Q: The target is 2'-deoxynucleoside 5'-phosphate N-hydrolase 1: MKMIYMNIYIAHSTEFDYKKELYDLIRQSGFNLEHKFILPHENSDEKFSSKEFFKNGCDLVIAEISYASTGMGIELGWANMFDIPIVCIYKKGSVLSRSLEEVCGEMIEYDNDIENVINKLLVNF

The starting nanobody, numbered sequentially along its chain, is: QVQLQESGGGLVQAGGSLRLSCAASGNLSNSLFTGWYRQAPGKEREFVASIFTGGRTNYADSVKGRFTISRDNAKNTVYLQMNSLKPEDTAVYYCAVVQLVNSNYAYFERYWGQGTQVTVSS

A model of the two together, with the target as the first chain:
């Protein structure tokens, strides 16, 4: 059965080294060749119109929610209202906002194995 | 547990049209996309068309330009409009929905309807 290519938005706080911990990991992975990942801060100061993307074009959101972010919270609210599936991932021991339970389709704790979490999500698609 | 019911199949002459419906009920949460697949006798089930929850569509090359997938969210129903039908389109057509699920880890699970027969005579 032919693999279906997805447009995947990566939502996250800017309060950690997301370029190293998320962006580099994704761009160097095998699943980067099988799906289109939208990395909203990859092009430095350029604003990404996430609301419009969630309205038209986005297939899945993966959200790193370990660190609080008003901007990310708003984005997850939009994606939720458009019924885009949202997979939320967080570091073991994180203190999470209870409101995230309303928008995350799934919440997955990880230790230091973020690539494994994403790979398991996508490998059987 | 989502439940899918296809309808709209039947016998049609080559060049004709049919519209298939896939009505979804039960648990509709975390749906990624709804798709149409088909299986001709003695062949493997093959992808036909899909529509993501966000609205983006995909088509197999063999049906592009002839088939159109669409959705009515108020009715939780996905349609496949099949135009310019050929005998090669003869198959059982299955609706499938892919949903995000979690047991030990998050993954996507595919759920199938029972199928509806489409027969295109020459």
């Amino acid at each position: 059965m032919k693999m279906i290519y997805m447009n995947i938005y990566i939502a996250h706080s800017t309060e950690f080294d997301y370029k190293k911990e998320l962006y580099d990991l994704i761009r160097q992975s095998g699943f980067n060749l099988e799906h289109k990942f939208i990395l909203p801060h990859e092009n430095s100061d350029e604003k990404f119109s996430s609301k419009e993307f969630f309205k038209n074009g986005c297939d899945l959101v993966i959200a790193e929610i370990s660190y609080a972010s008003t901007g990310m919270g708003i984005e997850l609210g939009w994606a939720n209202m458009f019924d885009i599936p949202i997979v939320c991932i967080y570091k073991k021991g994180s203190v999470l906002s209870r409101s995230l339970e309303e928008v995350c389709g799934e919440m997955i704790e990880y230790d230091n194995d973020i690539e494994n979490v994403i790979n398991k999500l996508l490998v059987n698609f | 547990q989502v439940q899918l019911q296809e309808s709209g199949g039947g016998l049609v002459q080559a060049g004709g049209s049919l519209r298939l419906s896939c009505a979804a009920s039960g648990n509709l949460s975390n749906s990624l996309f709804t798709g149409w697949y088909r299986q001709a006798p003695g062949k493997e089930r093959e992808f036909v068309a899909s529509i993501f929850t966000g609205g983006r569509t995909n088509y197999a090359d063999s049906v592009k330009g002839r088939f159109t997938i669409s959705r009515d969210n108020a009715k939780n129903t996905v349609y496949l409009q099949m135009n310019s039908l050929k005998p090669e389109d003869t198959a059982v057509y299955y609706c499938a929905v892919v949903q995000l699920v979690n047991s030990n880890y998050a993954y996507f699970e595919r759920y199938w309807g029972q199928g509806t027969q489409v027969t295109v005579s020459s």

A: All structures and binding changes here are computed predictions, not measurements.

Q: The first design is N58Q, in the binder's CDR2, where Asn58 only grazes the target's Ile4. How does it fare?

A: It ranks better and becomes the running best. Gln58 lies against the target's Tyr5, probably because the extra methylene lets the same amide reach farther.

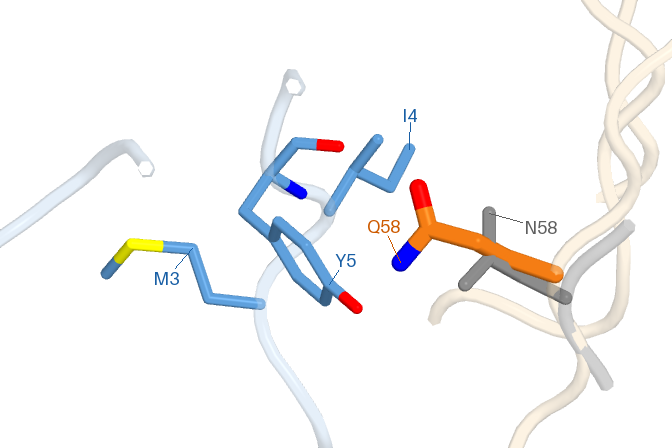
Close-up of N58Q near the target's Met3, Ile4 and Tyr5, with the old side chain gray, the new one orange and target residues blue. The close-ups each come from a single predicted structure, whose polar contacts are dashed; some don't hold up in repeat predictions, and the text doesn't count them.

Q: Next is T53H/Q58F, both in CDR2. Thr53 rests on the target's Pro85, and Gln58 on its Tyr5.

A: This comes out far behind in the prediction. His53 hydrogen-bonds to the backbone of the target's Asp83, but Phe58 leaves Tyr5 and only brushes Met3 and Ile4. A rigid ring may fit less well than a flexible amide, though either mutation could be responsible.

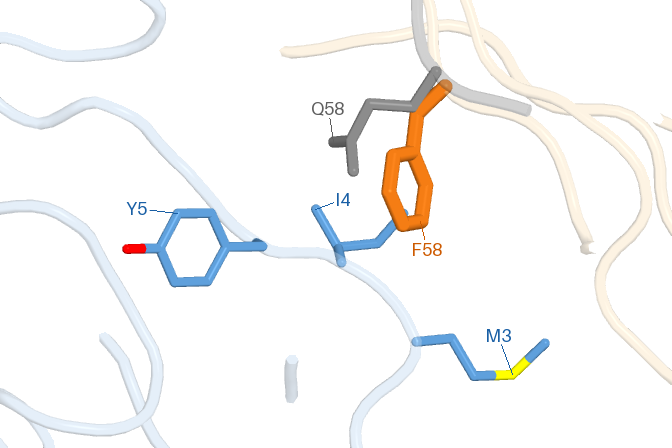
Q58F beside the target's Met3, Ile4 and Tyr5.

Q: What about S31I in CDR1? Ser31 hardly reaches the target's Pro85.

A: The ranking is about the same, so Ser31 stays. Isoleucine makes no closer contact, suggesting that there is little here for a hydrophobic side chain to cover.

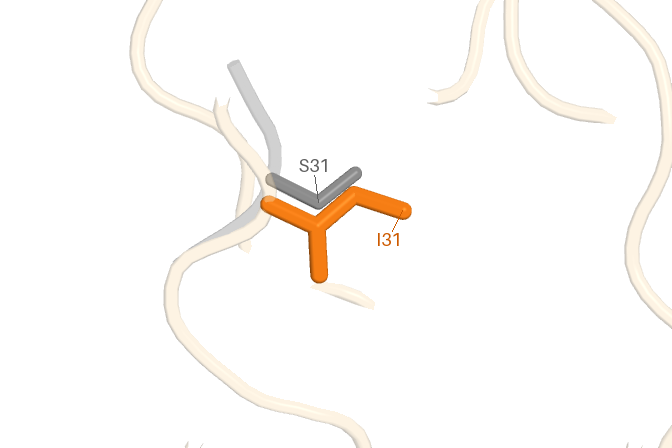
S31I, with no target residue near enough to draw.

Q: In F52H/R110E, CDR2's Phe52 starts against the target's Met6, Asp59 and Phe125, while CDR3's Arg110 skims Asn124 and Phe125.

A: The pair ranks far worse. His52 hydrogen-bonds to the target's Asp59 and touches Ile4, but loses Met6 and Phe125; Glu110 meets Met1. The polar bond may not repay the lost hydrophobic packing, although the charge reversal could also matter.

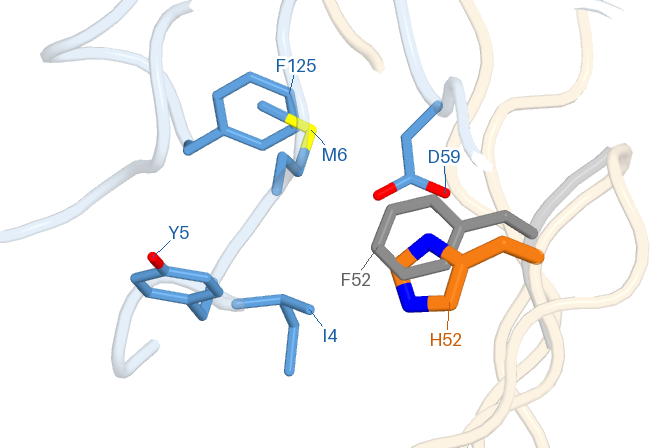
F52H among the target's Ile4, Met6, Asp59 and Phe125.

Q: And R56E/F108L? In CDR2, Arg56 forms a salt bridge with the target's Asp59 and hydrogen-bonds to its Tyr5 backbone. In CDR3, Phe108 sits against the target's Leu60, Leu121 and Leu122.

A: The prediction puts it far behind. Glu56 loses both bonds and brings a negative charge near Asp59, the likelier problem. Leu108 still finds hydrophobic partners in the target's Met6, Leu121 and Phe125, but its effect isn't isolated.

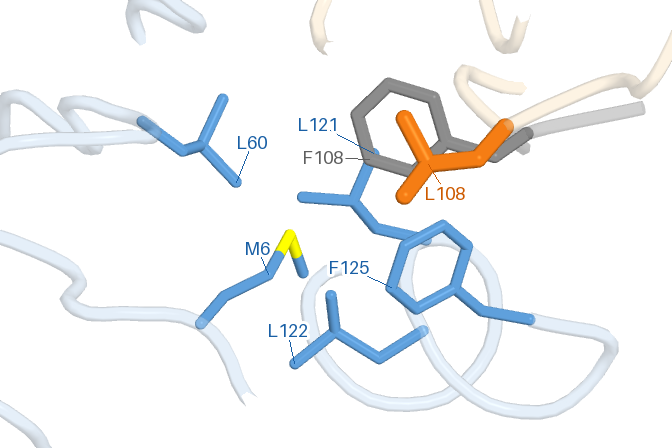
F108L with the target's Met6, Leu60, Leu121, Leu122 and Phe125.

Q: Y105L/R110A changes CDR3, where Tyr105 leans on the target's Lys120 and Arg110 lightly touches its Asn124 and Phe125.

A: It comes out roughly level and isn't kept. Neither new residue holds a steady target contact, so both original side chains seem dispensable.

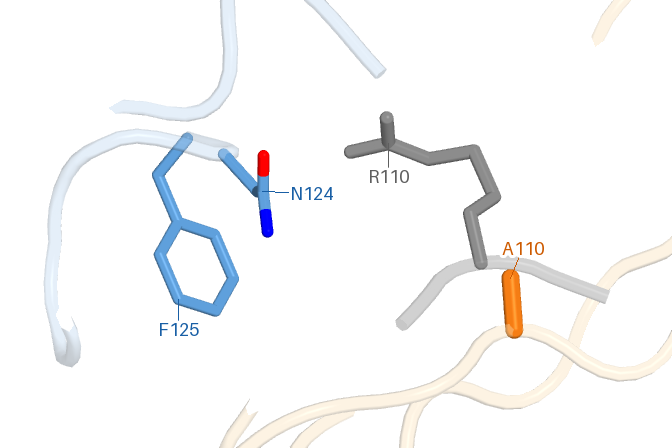
R110A near the target's Asn124 and Phe125.

Q: How about N102Y/A106G, also in CDR3? Asn102 hydrogen-bonds to the target's Glu106, and Ala106 contacts its Ile108.

A: This ranks better, and both mutations join N58Q in the running best. Tyr102 bonds to the target's Glu106 through its own backbone, while Gly106 just grazes Asn124. Glycine's flexibility may let the loop settle differently, but the contacts don't clearly explain the gain.

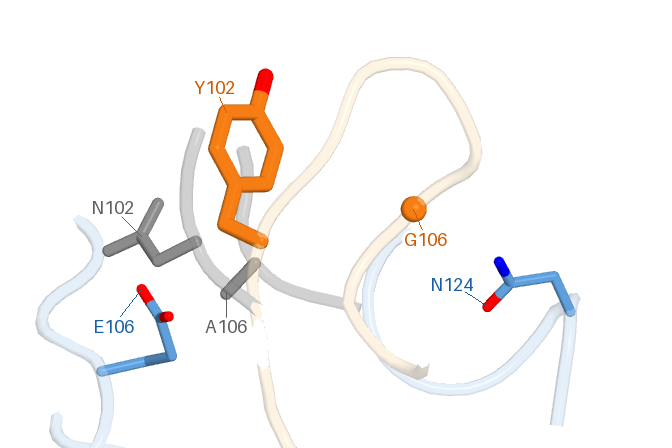
N102Y/A106G near the target's Glu106 and Asn124, with the old binder laid onto the new pose.

Q: Then comes S31G/F108E. Ser31 is marginally in touch with the target's Pro85, and Phe108 now lies on its Leu121 and Phe125.

A: It falls far behind in the prediction. Gly31 remains peripheral, while Glu108 touches the target's Asn124 and Phe125 but loses Leu121. Placing a carboxylate on a hydrophobic patch is probably the larger cost.

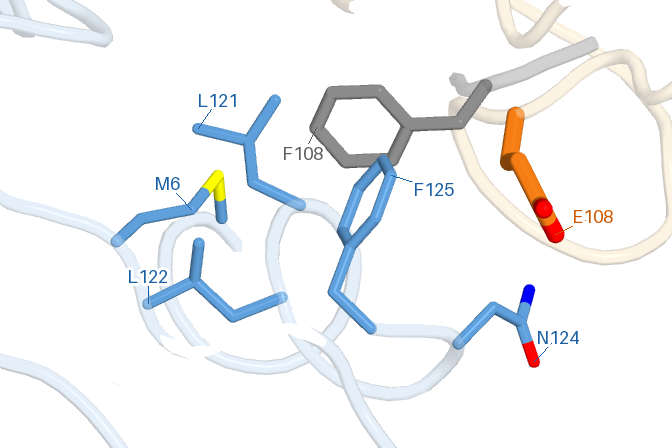
F108E with the target's Leu121, Asn124 and Phe125.

Q: What happens with R56K/Y105H? Arg56 bonds to the target's Asp59 and Tyr5 backbone and lies along Tyr5 and Asn7. Tyr105's backbone now hydrogen-bonds to the target's Asn124.

A: It ranks far worse. His105 keeps the backbone bond, and Lys56 keeps both the salt bridge and the hydrogen bond, but not the packing on Tyr5 and Asn7. Since position 105 tolerated leucine, arginine's broad, flat guanidinium may matter beyond its charge.

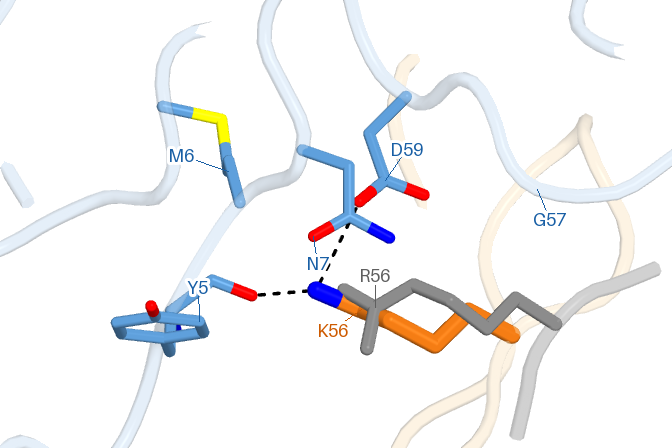
R56K beside the target's Tyr5, Asn7 and Asp59.

Q: In F33Y/V101N, CDR1's Phe33 contacts the target's Ile4 and Phe125, and CDR3's Val101 brushes its Glu106.

A: The design comes out far behind. Tyr33 retains Ile4 but loses Phe125, and Asn101 stays marginal. The added hydroxyl may be unwelcome among nonpolar groups, though losing valine could also alter the loop.

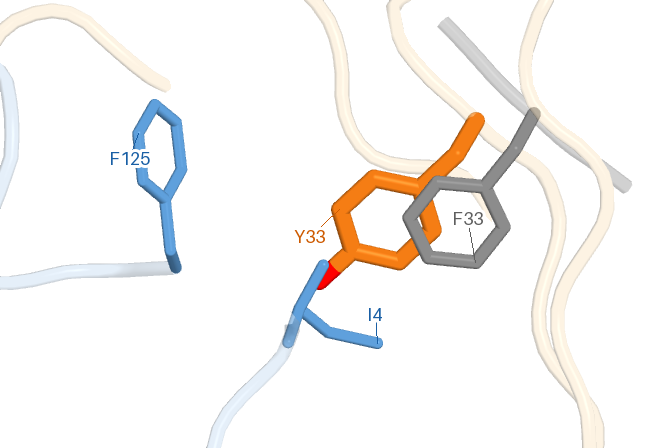
F33Y with the target's Ile4 and Phe125.

Q: Next is Y102R/E109T in CDR3. Tyr102 has its backbone bond to the target's Glu106, and Glu109 has no lasting target contact.

A: It comes out ahead in the prediction, and both mutations are carried into the running best. Arg102 forms a salt bridge with the target's Glu106 and hydrogen-bonds to its Met107 backbone. That charge pairing plausibly explains the gain, although Thr109, still out of contact, could help indirectly.

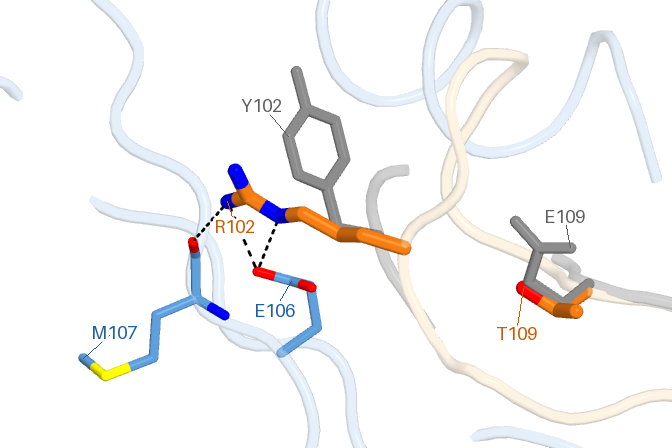
Y102R/E109T with the target's Glu106 and Met107.

Q: And N30Q/Y107A? CDR1's Asn30 skims the target's Pro85 and Gly105, while CDR3's Tyr107 spreads across its Glu106, Ile108, Lys120 and Leu121.

A: That ranks worse. Gln30 stays at the margin, Ala107 has no steady contact, and the binder's Arg102 loses its salt bridge. The ring probably covers this surface and may also steady the loop.

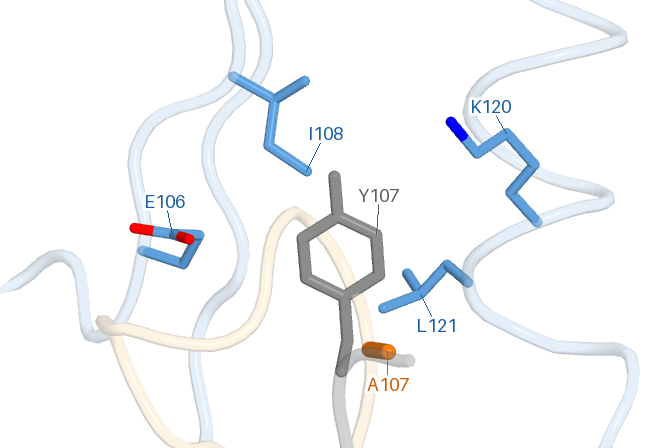
Y107A with the target's Glu106, Ile108, Lys120 and Leu121.

Q: G54Q/R56Y alters CDR2. Gly54 lightly touches the target's Lys55 through Cys58 and Ile84, and Arg56 engages its Tyr5, Asn7 and Asp59.

A: The ranking is far worse. Gln54 bonds to the backbone of the target's Phe82 and contacts Ile84, but Tyr56 only brushes arginine's former partners. A neutral ring cannot form the salt bridge, a likely cost, and replacing glycine may also strain the loop.

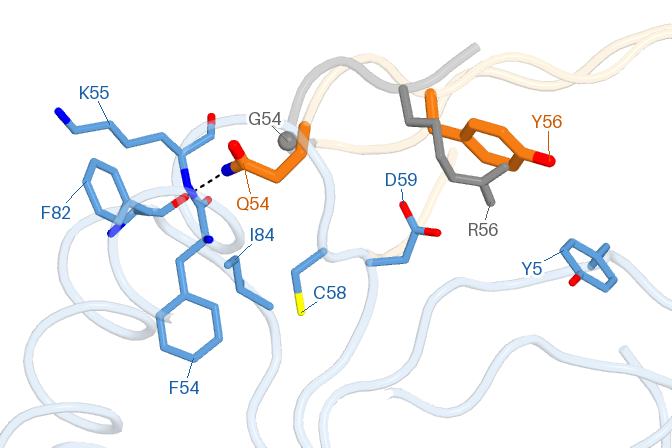
G54Q/R56Y with the target's Tyr5, Asp59, Phe82 and Ile84.

Q: What about L100G/Y107R in CDR3? Leu100 covers the target's Pro85, Val87, Gly105 and Glu106; Tyr107 covers its Glu106, Ile108, Lys120 and Leu121.

A: It lands far behind in the prediction, and the binder's pose shifts. Gly100 scarcely reaches the target's Glu106, and Arg107 only grazes Asn124. Removing both packing side chains probably leaves the loop poorly anchored.

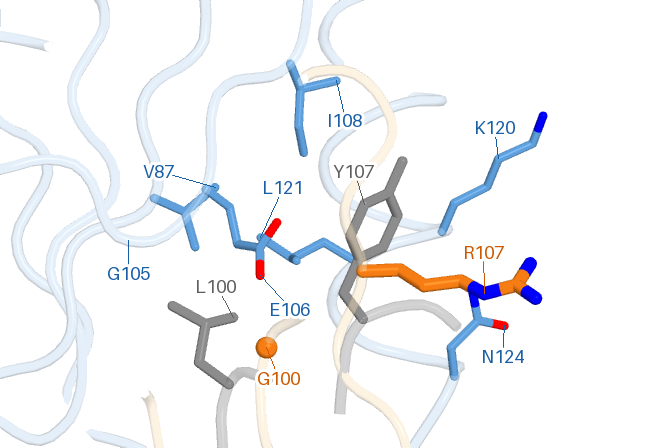
L100G/Y107R with the target's Val87, Glu106, Ile108, Leu121 and Asn124.

Q: Now Y105D alone. Tyr105 hydrogen-bonds to the target's Asn124 through its own backbone.

A: The ranking is essentially unchanged, and Tyr105 stays. Asp105 makes the same bond, which suggests that the main chain matters more here than the side chain.

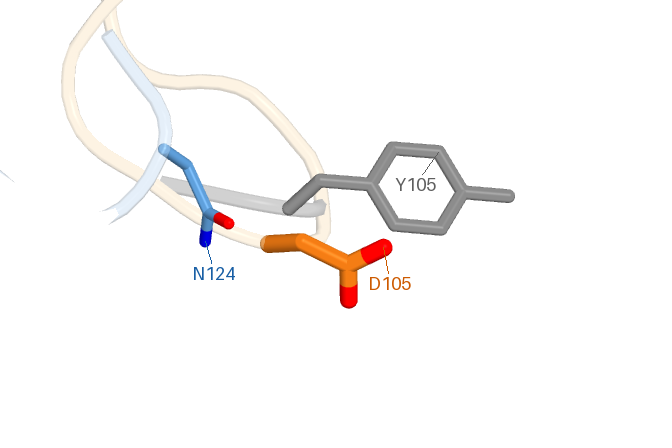
Y105D beside the target's Asn124.

Q: How does L100R/Y107V do? Leu100 sits on the target's patch around Pro85 and Val87, and Tyr107 on the one around Ile108 and Leu121.

A: It ranks far worse. Arg100 keeps Val87 and bonds to the backbone of the target's Glu106, but gives up Pro85 and Gly105. Val107 makes only glancing contacts. Valine seems too short to replace the ring, and arginine may fit less snugly than leucine.

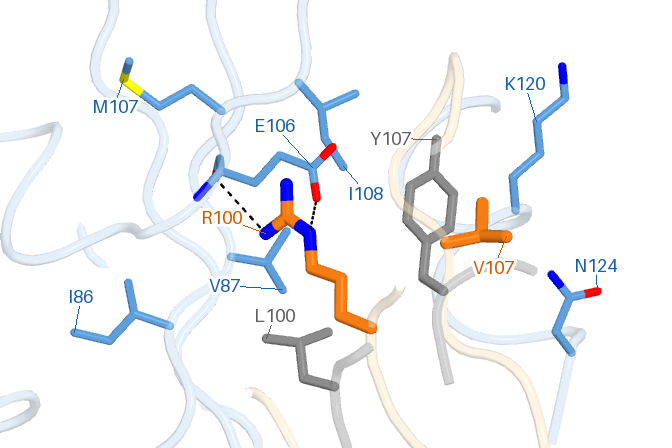
L100R/Y107V with the target's Val87, Glu106, Ile108 and Lys120.

Q: In N30H/V98Y, Asn30 is just within reach of the target's Pro85 and Gly105, and CDR3's Val98 of its Phe125.

A: This comes out behind. His30 settles against Gly105 and Tyr98 against Phe125, while the binder's Arg102 loses its packing on the target's Glu106. The added bulk may disturb the loops, but the contacts give no clear explanation.

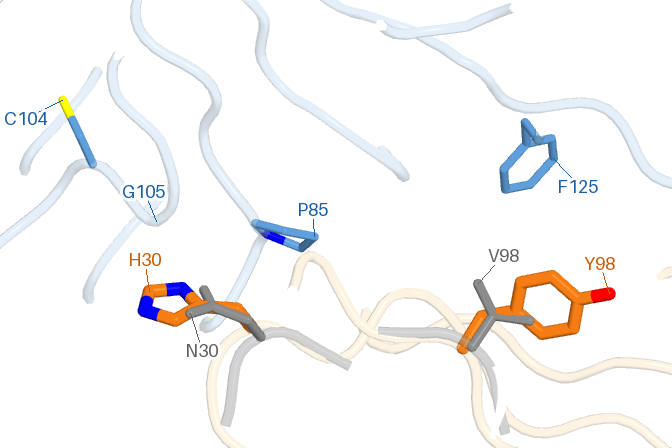
N30H/V98Y with the target's Pro85, Gly105 and Phe125.

Q: And L32A/R56G? CDR1's Leu32 rests on the target's Pro85, and Arg56 holds its Tyr5, Asn7 and Asp59.

A: The prediction places it far behind. Ala32 merely brushes the target's Pro85 and Phe125, and Gly56 has no stable contact. Losing arginine's bonds and packing is probably the main cost, with the shortened leucine possibly adding to it.

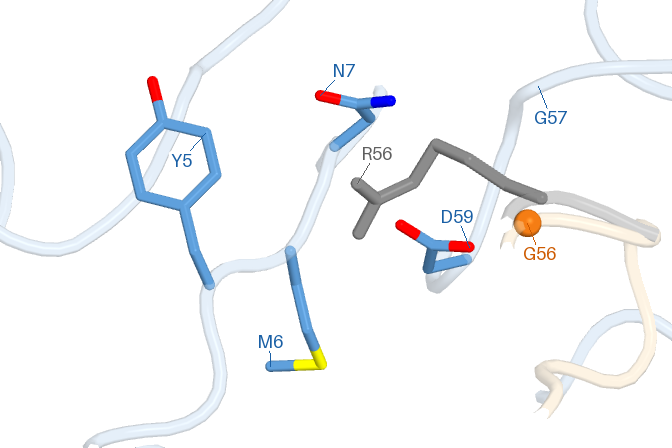
R56G near the target's Tyr5, Asn7 and Asp59.

Q: Which design is best overall?

A: The one carrying N58Q/N102R/A106G/E109T, which ranks far better than the start and has a confidently predicted interface.

Its sequence is: QVQLQESGGGLVQAGGSLRLSCAASGNLSNSLFTGWYRQAPGKEREFVASIFTGGRTQYADSVKGRFTISRDNAKNTVYLQMNSLKPEDTAVYYCAVVQLVRSNYGYFTRYWGQGTQVTVSS

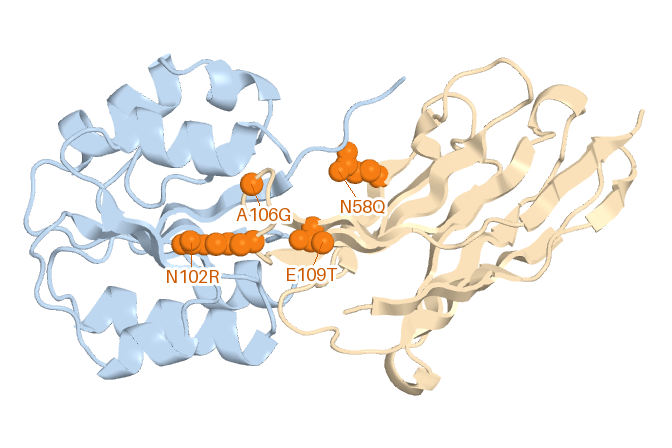
The final complex, with the target pale blue, the binder pale orange and side chains that differ from the start as orange spheres.

Q: What does this target want from a binder?

A: The predictions favor hydrophobic packing flanked by arginines that pair with acidic residues. The binder's Arg56 meets the target's Asp59 and Tyr5 backbone, and its Arg102 meets Glu106 and the Met107 backbone. Glutamine at binder position 58 adds packing and a hydrogen bond at the target's Tyr5.

For packing, they favor phenylalanines at binder positions 33, 52 and 108, facing the target's Ile4, Met6, Leu121 and Phe125. Leu100 suits the target's Pro85 and Val87, and Tyr107 its Ile108, Lys120 and Leu121. Gly106 and Thr109 come with improved designs, but their own contributions are unknown, while binder positions 31, 105 and 110 look tolerant.

The predictions argue against replacing Arg56, even with lysine, and against shrinking the packing residues or making them more polar, even for a new hydrogen bond. Those warnings come from paired mutations, so each position's share remains an inference.